Target, a putative redox protein and regulator of disulfide bond formation from Caldisphaera lagunensis (possibly one domain of it): MLNTYKLVYLLNEKVENLSELPPLPPAKILSKSSEGMIVFISNPEFSIKVGERNDKDRGFPTPLEVFVSSLAACETITFKAIAKNMLNVIPEVSTEIDGNFEWGKGLRSVNILMKVKGLKEEDANIIFEMTKNTCPVYVTVKNSGAEIKEKLIVE

Starting design, a 92-residue minibinder: MSSSYEEKLRALGELREFAMSVLKRRGVDKSISAEDALRYLREEVREAREEARRDPGSPSSYLLKFSEDDLEAALRLLARNHRALIDEIERR

Modelled complex:
Amino acid sequence: MLNTYKLVYLLNEKVENLSELPPLPPAKILSKSSEGMIVFISNPEFSIKVGERNDKDRGFPTPLEVFVSSLAACETITFKAIAKNMLNVIPEVSTEIDGNFEWGKGLRSVNILMKVKGLKEEDANIIFEMTKNTCPVYVTVKNSGAEIKEKLIVE
Amino acid sequence: MSSSYEEKLRALGELREFAMSVLKRRGVDKSISAEDALRYLREEVREAREEARRDPGSPSSYLLKFSEDDLEAALRLLARNHRALIDEIERR
């Protein structure tokens, strides 16, 4: 009870007169590794391999690549979803991300390049703004204090 | 129960439907400027948001889920595309 009021108080600066804001569903996965350095990341719906970079096992990402890929996917999906809901179109979108990490400090910077086909430039710019406010992975990266450089190209 | 992310995306679709209803009620055609379309949308949204604040059961309650900046961005987007909205109204 008291913790609920504290949580609402701490988040109050970011909530603008919303009557109710349900939580995002938790993302639940299992990480399992039995032999060697290959890790299976799974839940009931999917399974992927993750591990160290080496020639024998190329064909699956490293943990750092998985981290930045979640941002790229979230940005791409959110942009397309906003365009679909607001304009009833599904544009072609690609998102390239360079993530820069430092040992002991974590994510230091990201460079985000989104390319969009099928929208007017001004519309794509507005949707890009809304995407940054809507994508929970982007908000997480922004809150981490990492430097973010971003560019939108409308083709 | 849906997440706030999915609920926000659904609310954007509801806002598009609201914009279409405003343009239909105003009897506008494609000659209206995007600037005038935006003015109509702002007026109607302001009134609907006030009604939602007074009545939590209002059909407009979803408008309270938007930040001011997001709502303004969404209205600018819809106004810029008012001709497509009018085309959709006419198809229905």
């Amino acid at each position: 009870m008291l913790n609920t009021y504290k949580l609402v108080y701490l988040l109050n600066e970011k909530v603008e007169n919303l009557s109710e804001l349900p939580p995002l569903p938790p993302a639940k996965i299992l990480s399992k590794s039995s032999e060697g350095m290959i890790v299976f990341i799974s839940n009931p719906e999917f399974s992927i391999k993750v591990g160290e970079r080496n020639d024998k096992d190329r064909g699956f990402p490293t943990p750092l690549e998985v981290f930045v890929s979640s941002l790229a996917a979230c940005e791409t999906i959110t942009f397309k979803a906003i365009a679909k809901n607001m304009l009833n179109v599904i544009p072609e979108v690609s998102t390239e991300i360079d993530g820069n990490f430092e040992w002991g400090k974590g994510l230091r910077s990201v460079n985000i390049l989104m390319k969009v086909k099928g929208l007017k430039e001004e519309d794509a710019n507005i949707i890009f703004e809304m995407t940054k406010n809507t994508c929970p992975v982007y908000v997480t990266v922004k809150n981490s204090g990492a430097e973010i450089k971003e560019k939108l190209i409308v083709e | 129960m849906s997440s706030s992310y999915e609920e926000k995306l659904r609310a954007l679709g509801e806002l598009r439907e609201f914009a279409m209803s405003v343009l239909k009620r105003r009897g506008v055609d494609k000659s209206i400027s995007a600037e005038d379309a935006l003015r109509y949308l702002r007026e109607e949204v302001r009134e609907a948001r006030e009604e939602a604040r007074r009545d939590p059961g209002s059909p407009s309650s979803y408008l309270l889920k938007f930040s001011e900046d997001d709502l303004e961005a969404a209205l600018r987007l819809l106004a810029r595309n008012h001709r497509a909205l009018i085309d959709e109204i006419e198809r229905r």

The site comprises two largely helical stretches of the target, I77 to N88 and K120 to T134, and a loop from E16 to L24. The starting binder meets it mainly with helices 1 and 4. All structures and changes in binding described here are computational estimates, with no experiment behind them.

The first variant is S4->T/R16->L/K65->M. In binder helix 1, S4 hydrogen-bonds to the backbone of target P22 and R16 to that of target M86, while K65 in helix 3 grazes target E20. Predicted binding is much weaker than for the starting design, which remains the baseline. T4 and M65 find no lasting partner, L16 only brushes the target, and binder K8 loses its hydrogen bond to target T134. The lost hydrogen bonds are a plausible cause.

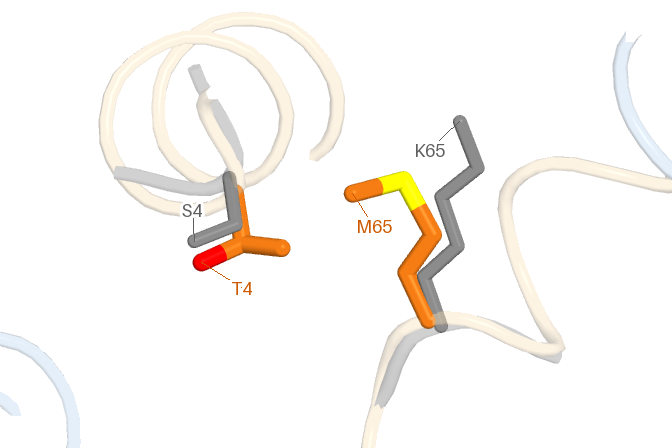
S4->T and K65->M, with the old binder laid onto the new pose and no target residue near enough to draw; close-ups show old side chains in gray, new ones in orange and target residues in blue. Dashes in these pictures mark polar contacts in a single prediction; the description keeps to bonds found in a majority of the models.

S2->W/E68->R changes a serine that skims target P22 and a helix 4 glutamate with no stable contact. The pair is predicted to weaken binding. Neither new residue engages the target, so the contacts offer little explanation.

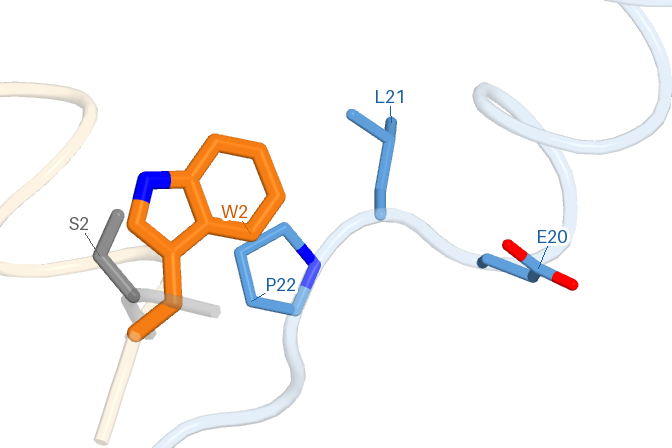
S2->W beside target E20, L21 and P22, with the old binder laid onto the new pose.

A73->L/A74->G alters neighbors in helix 4: A73 rests on target M130, and A74 lightly touches target M86 and M130. The modelled interaction gets stronger, and this variant becomes the baseline. L73 reaches target I126 and E129 as well as M130, while G74 remains marginal and binder D70 now packs against target N133. Leucine probably covers nonpolar surface beyond alanine's reach, although the two mutations are not tested separately.

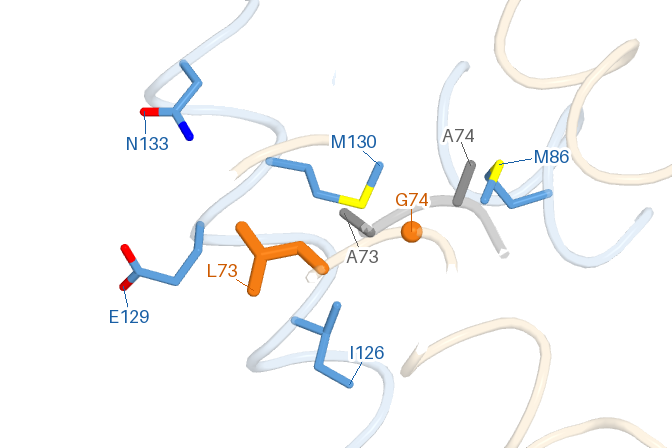
A73->L and A74->G with target M86, I126, E129, M130 and N133.

D70->V/L77->I/R80->K runs along helix 4. D70 hydrogen-bonds to target N133, L77 sits among target M86, L87, D123, I126 and I127, and R80 forms salt bridges with target E122 and D123. Predicted binding is far weaker, and the binder cannot be placed reliably. Valine cannot make the side-chain hydrogen bond, and isoleucine and lysine, though conservative, may fit less well than the residues they replace.

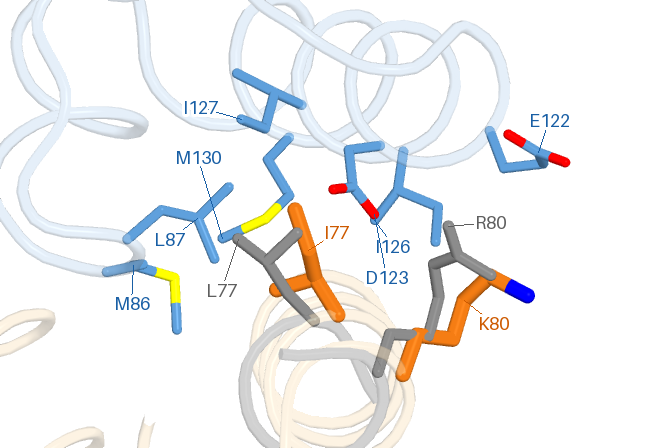
L77->I and R80->K with target M86, L87, E122, D123, I126, I127 and M130.

In helix 1, Y5->F/K8->Y/L9->Q replaces a tyrosine that hydrogen-bonds to target T78 and touches T134 and P136, a lysine lying against target T134, and a leucine on target A81. These mutations are predicted to strengthen binding and are carried into the baseline. The pose shifts, placing F5 on target I77, T78 and A81. Y8 packs against target L21, I82 and T134 and hydrogen-bonds to T134, while Q9 keeps the A81 contact and hydrogen-bonds to target N85. Binder L12 trades target M130 for N85, and binder L64 gains a backbone hydrogen bond with target E20. The gain may come from pairing aromatic rings with nonpolar surface and an amide with the polar edge.

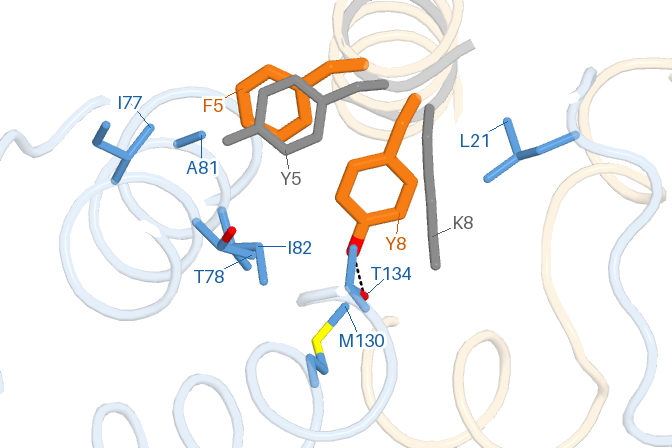
Y5->F and K8->Y with target L21, I77, T78, A81, I82, M130 and T134, the old binder laid onto the new pose.

E7->M/Q9->I/E68->D removes a glutamate resting on target P22, the glutamine bonded to target N85, and a glutamate that now makes a backbone hydrogen bond with target E16 despite their like charges. The modelled interaction gets weaker. I9 still touches target A81 and N85 but cannot keep the hydrogen bond, M7 only grazes P22, and D68 disengages. As the pose moves, binder F5 slips off target I77 and A81, and binder Y8 off target I82, which probably adds to the cost.

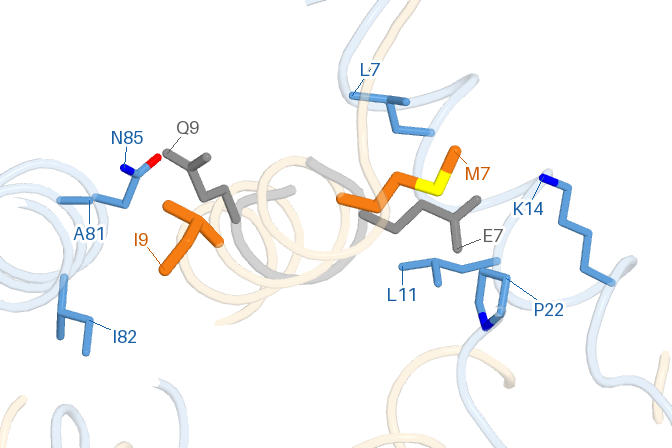
Q9->I and E7->M with target L7, L11, K14, P22, A81, I82 and N85, the old binder laid onto the new pose.

D69->E/E72->D swaps acidic residues in helix 4, where D69 hydrogen-bonds to target N17 and E72 has no regular partner. Predicted binding is essentially unchanged, and the baseline is kept. E69 bonds to target N133 instead, and D72 stays free. One polar contact appears to compensate for another.

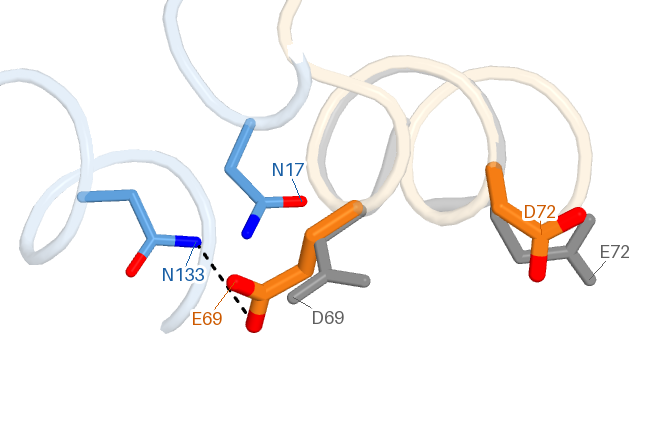
D69->E and E72->D with target N17 and N133.

R16->H/D70->L/R80->A replaces the residues that bond to the target's M86 backbone, N133 and acidic E122/D123 pair, respectively. This is predicted to weaken binding greatly, and no dependable pose emerges. Leucine and alanine lack polar side chains, and histidine is shorter than arginine, so several anchors are probably lost together.

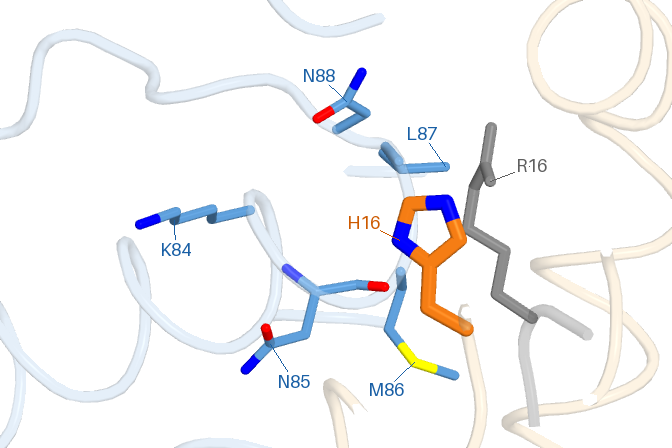
R16->H with target K84, N85, M86, L87 and N88.

Y8->K/Q9->L/G74->A restores three starting residues. In the baseline, Y8 spans target L21, I82 and T134, Q9 bonds to target N85, and G74 sits lightly by target M86 and M130. Predicted binding is weaker. K8 retains L21 and the T134 hydrogen bond but misses I82; L9 touches I82 but gives up N85; A74 contacts as little as glycine. Binder F5 again leaves target I77 and A81, suggesting that its placement depends on its helix 1 neighbors.

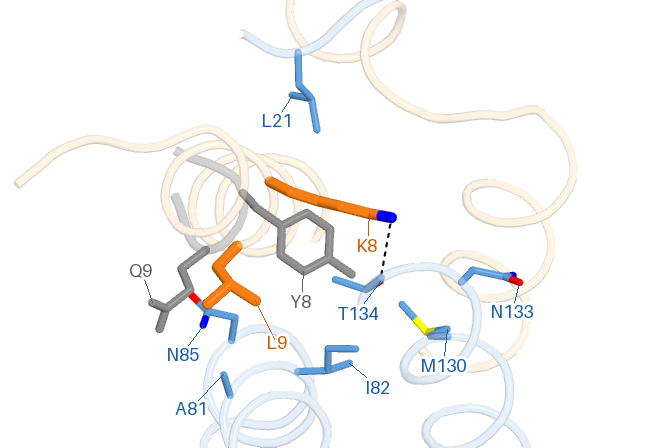
Y8->K and Q9->L with target L21, A81, I82, N85, M130, N133 and T134.

L12->I/F66->N changes a helix 1 leucine packed against target I82, N85 and M86, and a loop phenylalanine that brushes target L18 and S19. The modelled interaction gets much weaker. I12 keeps the same partners and N66 has none, but the pose shifts: binder Y8 and K65 leave target L21, and binder L64 loses its bond to target E20. Either mutation could be disturbing how the binder sits against the target loop.

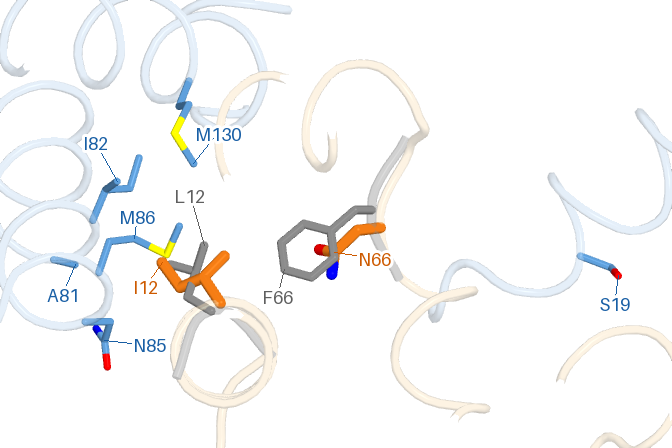
L12->I and F66->N with target S19, A81, I82, N85, M86 and M130.

In R16->H/L64->H/N81->Y, the outgoing arginine bonds to the target M86 backbone, the leucine lies along target E20, and the asparagine, in helix 4, touches target L87 and hydrogen-bonds to D123. Predicted binding is far weaker, with the binder's position left uncertain. Tyrosine may be too large for the space beside L87, though the other two mutations could equally be responsible.

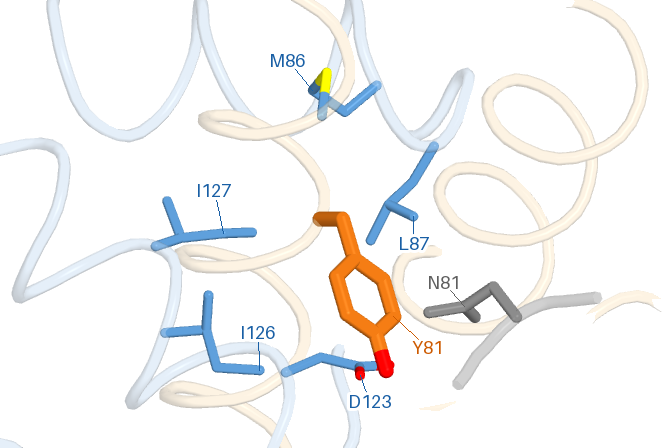
N81->Y with target M86, L87, D123, I126 and I127, the variant laid onto the earlier design's pose.

S4->D/R54->M/L77->Y involves the serine bonded to the target P22 backbone, a helix 2 arginine without a stable target contact, and the leucine nestled between target L87 and I126. The combination is predicted to weaken binding sharply, and the model settles on no trustworthy arrangement. Aspartate cannot normally donate serine's hydrogen bond, and tyrosine may crowd a hollow that suits leucine.

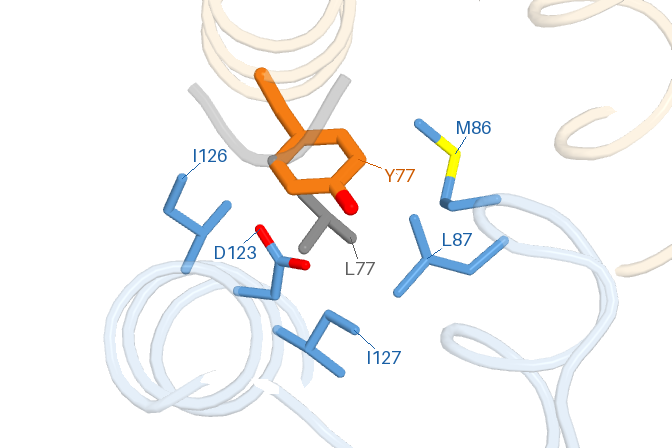
L77->Y with target M86, L87, D123, I126 and I127.

L64->W/S67->E/L73->E alters the leucine along target E20, a loop serine touching target N17, and the leucine covering target I126, E129 and M130. The modelled interaction gets far weaker, and its geometry is unresolved. E73 would put a charge on nonpolar surface beside acidic E129, while E67 and bulky W64 may suit the acidic target loop poorly.

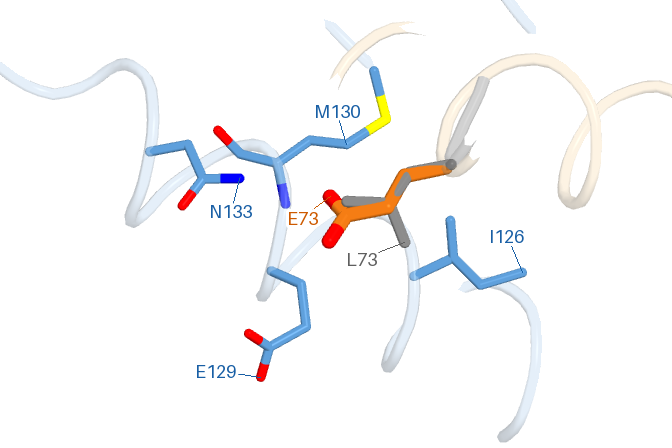
L73->E with target I126, E129, M130 and N133, the variant laid onto the earlier design's pose.

S67->M/E68->M replaces the residues that meet target N17 and E16. Predicted binding is weaker. Neither methionine holds a contact, and in the shifted pose binder L64 leaves target E20 and binder Y8 leaves target L21, although binder S4 gains a hydrogen bond to the target P23 backbone. Removing the like-charge pairing brings no net benefit, perhaps because the hold on the loop loosens.

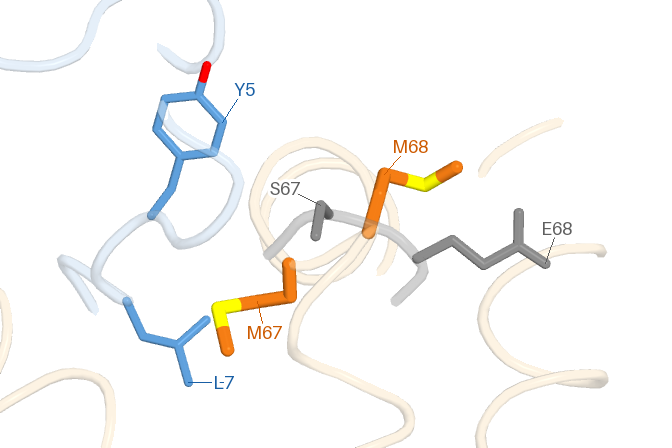
S67->M and E68->M with target Y5 and L7, the old binder laid onto the new pose.

L77->F/N81->S changes the leucine enclosed by target M86, L87, D123, I126 and I127, and the asparagine bonded to target D123. The pair is predicted to weaken binding severely, leaving no credible pose. Serine may be too short to reach D123. With the isoleucine and tyrosine variants, the result suggests that position 77 needs leucine's particular shape, although it is never mutated alone.

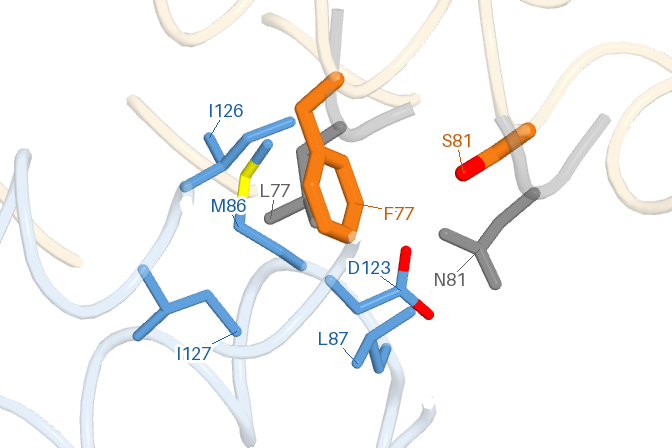
L77->F and N81->S with target M86, L87, D123, I126 and I127.

The best design overall carries Y5->F/K8->Y/L9->Q/A73->L/A74->G. Its interface is modelled with confidence, and its predicted binding is much stronger than that of the starting design.

Final sequence: MSSSFEEYQRALGELREFAMSVLKRRGVDKSISAEDALRYLREEVREAREEARRDPGSPSSYLLKFSEDDLELGLRLLARNHRALIDEIERR

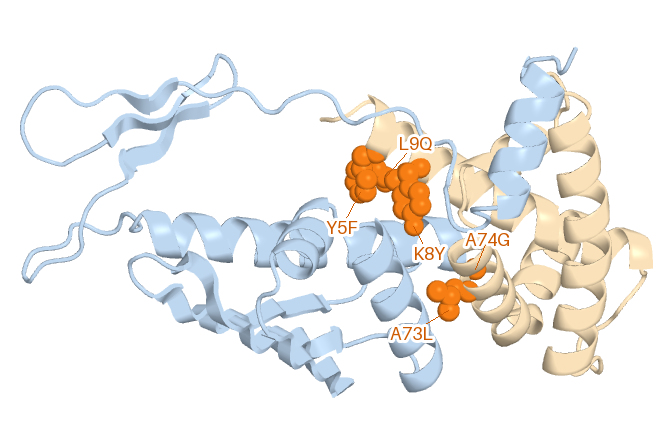
The whole final complex, with the target pale blue, the binder pale orange and side chains that differ from the start as orange spheres.

For this target, the predictions favor a nonpolar center bordered by polar anchors, although every variant combines mutations and single-position preferences remain inferences. On binder helix 1, they favor aromatic F5 and Y8 over target I77, T78, A81, I82 and L21, leucine at position 12 against target I82 and M86, and a hydrogen-bonding Q9 facing target N85. Binder S4 and R16 supply hydrogen bonds to the target backbone. On helix 4, they favor leucines at 73 and 77 over target M130, I126 and L87, with D70 facing target N133, and R80 and N81 facing the acidic E122/D123 patch. Binder residues 64 to 68 are best kept as they are along the target loop, whereas positions 69 and 72 tolerate an exchange of acidic side chains.

The predictions argue against aromatic residues at binder position 77, isoleucine in place of leucine at 12 or 77, a negative charge at 73, and nonpolar replacements for the polar residues at 9, 16, 70 and 80.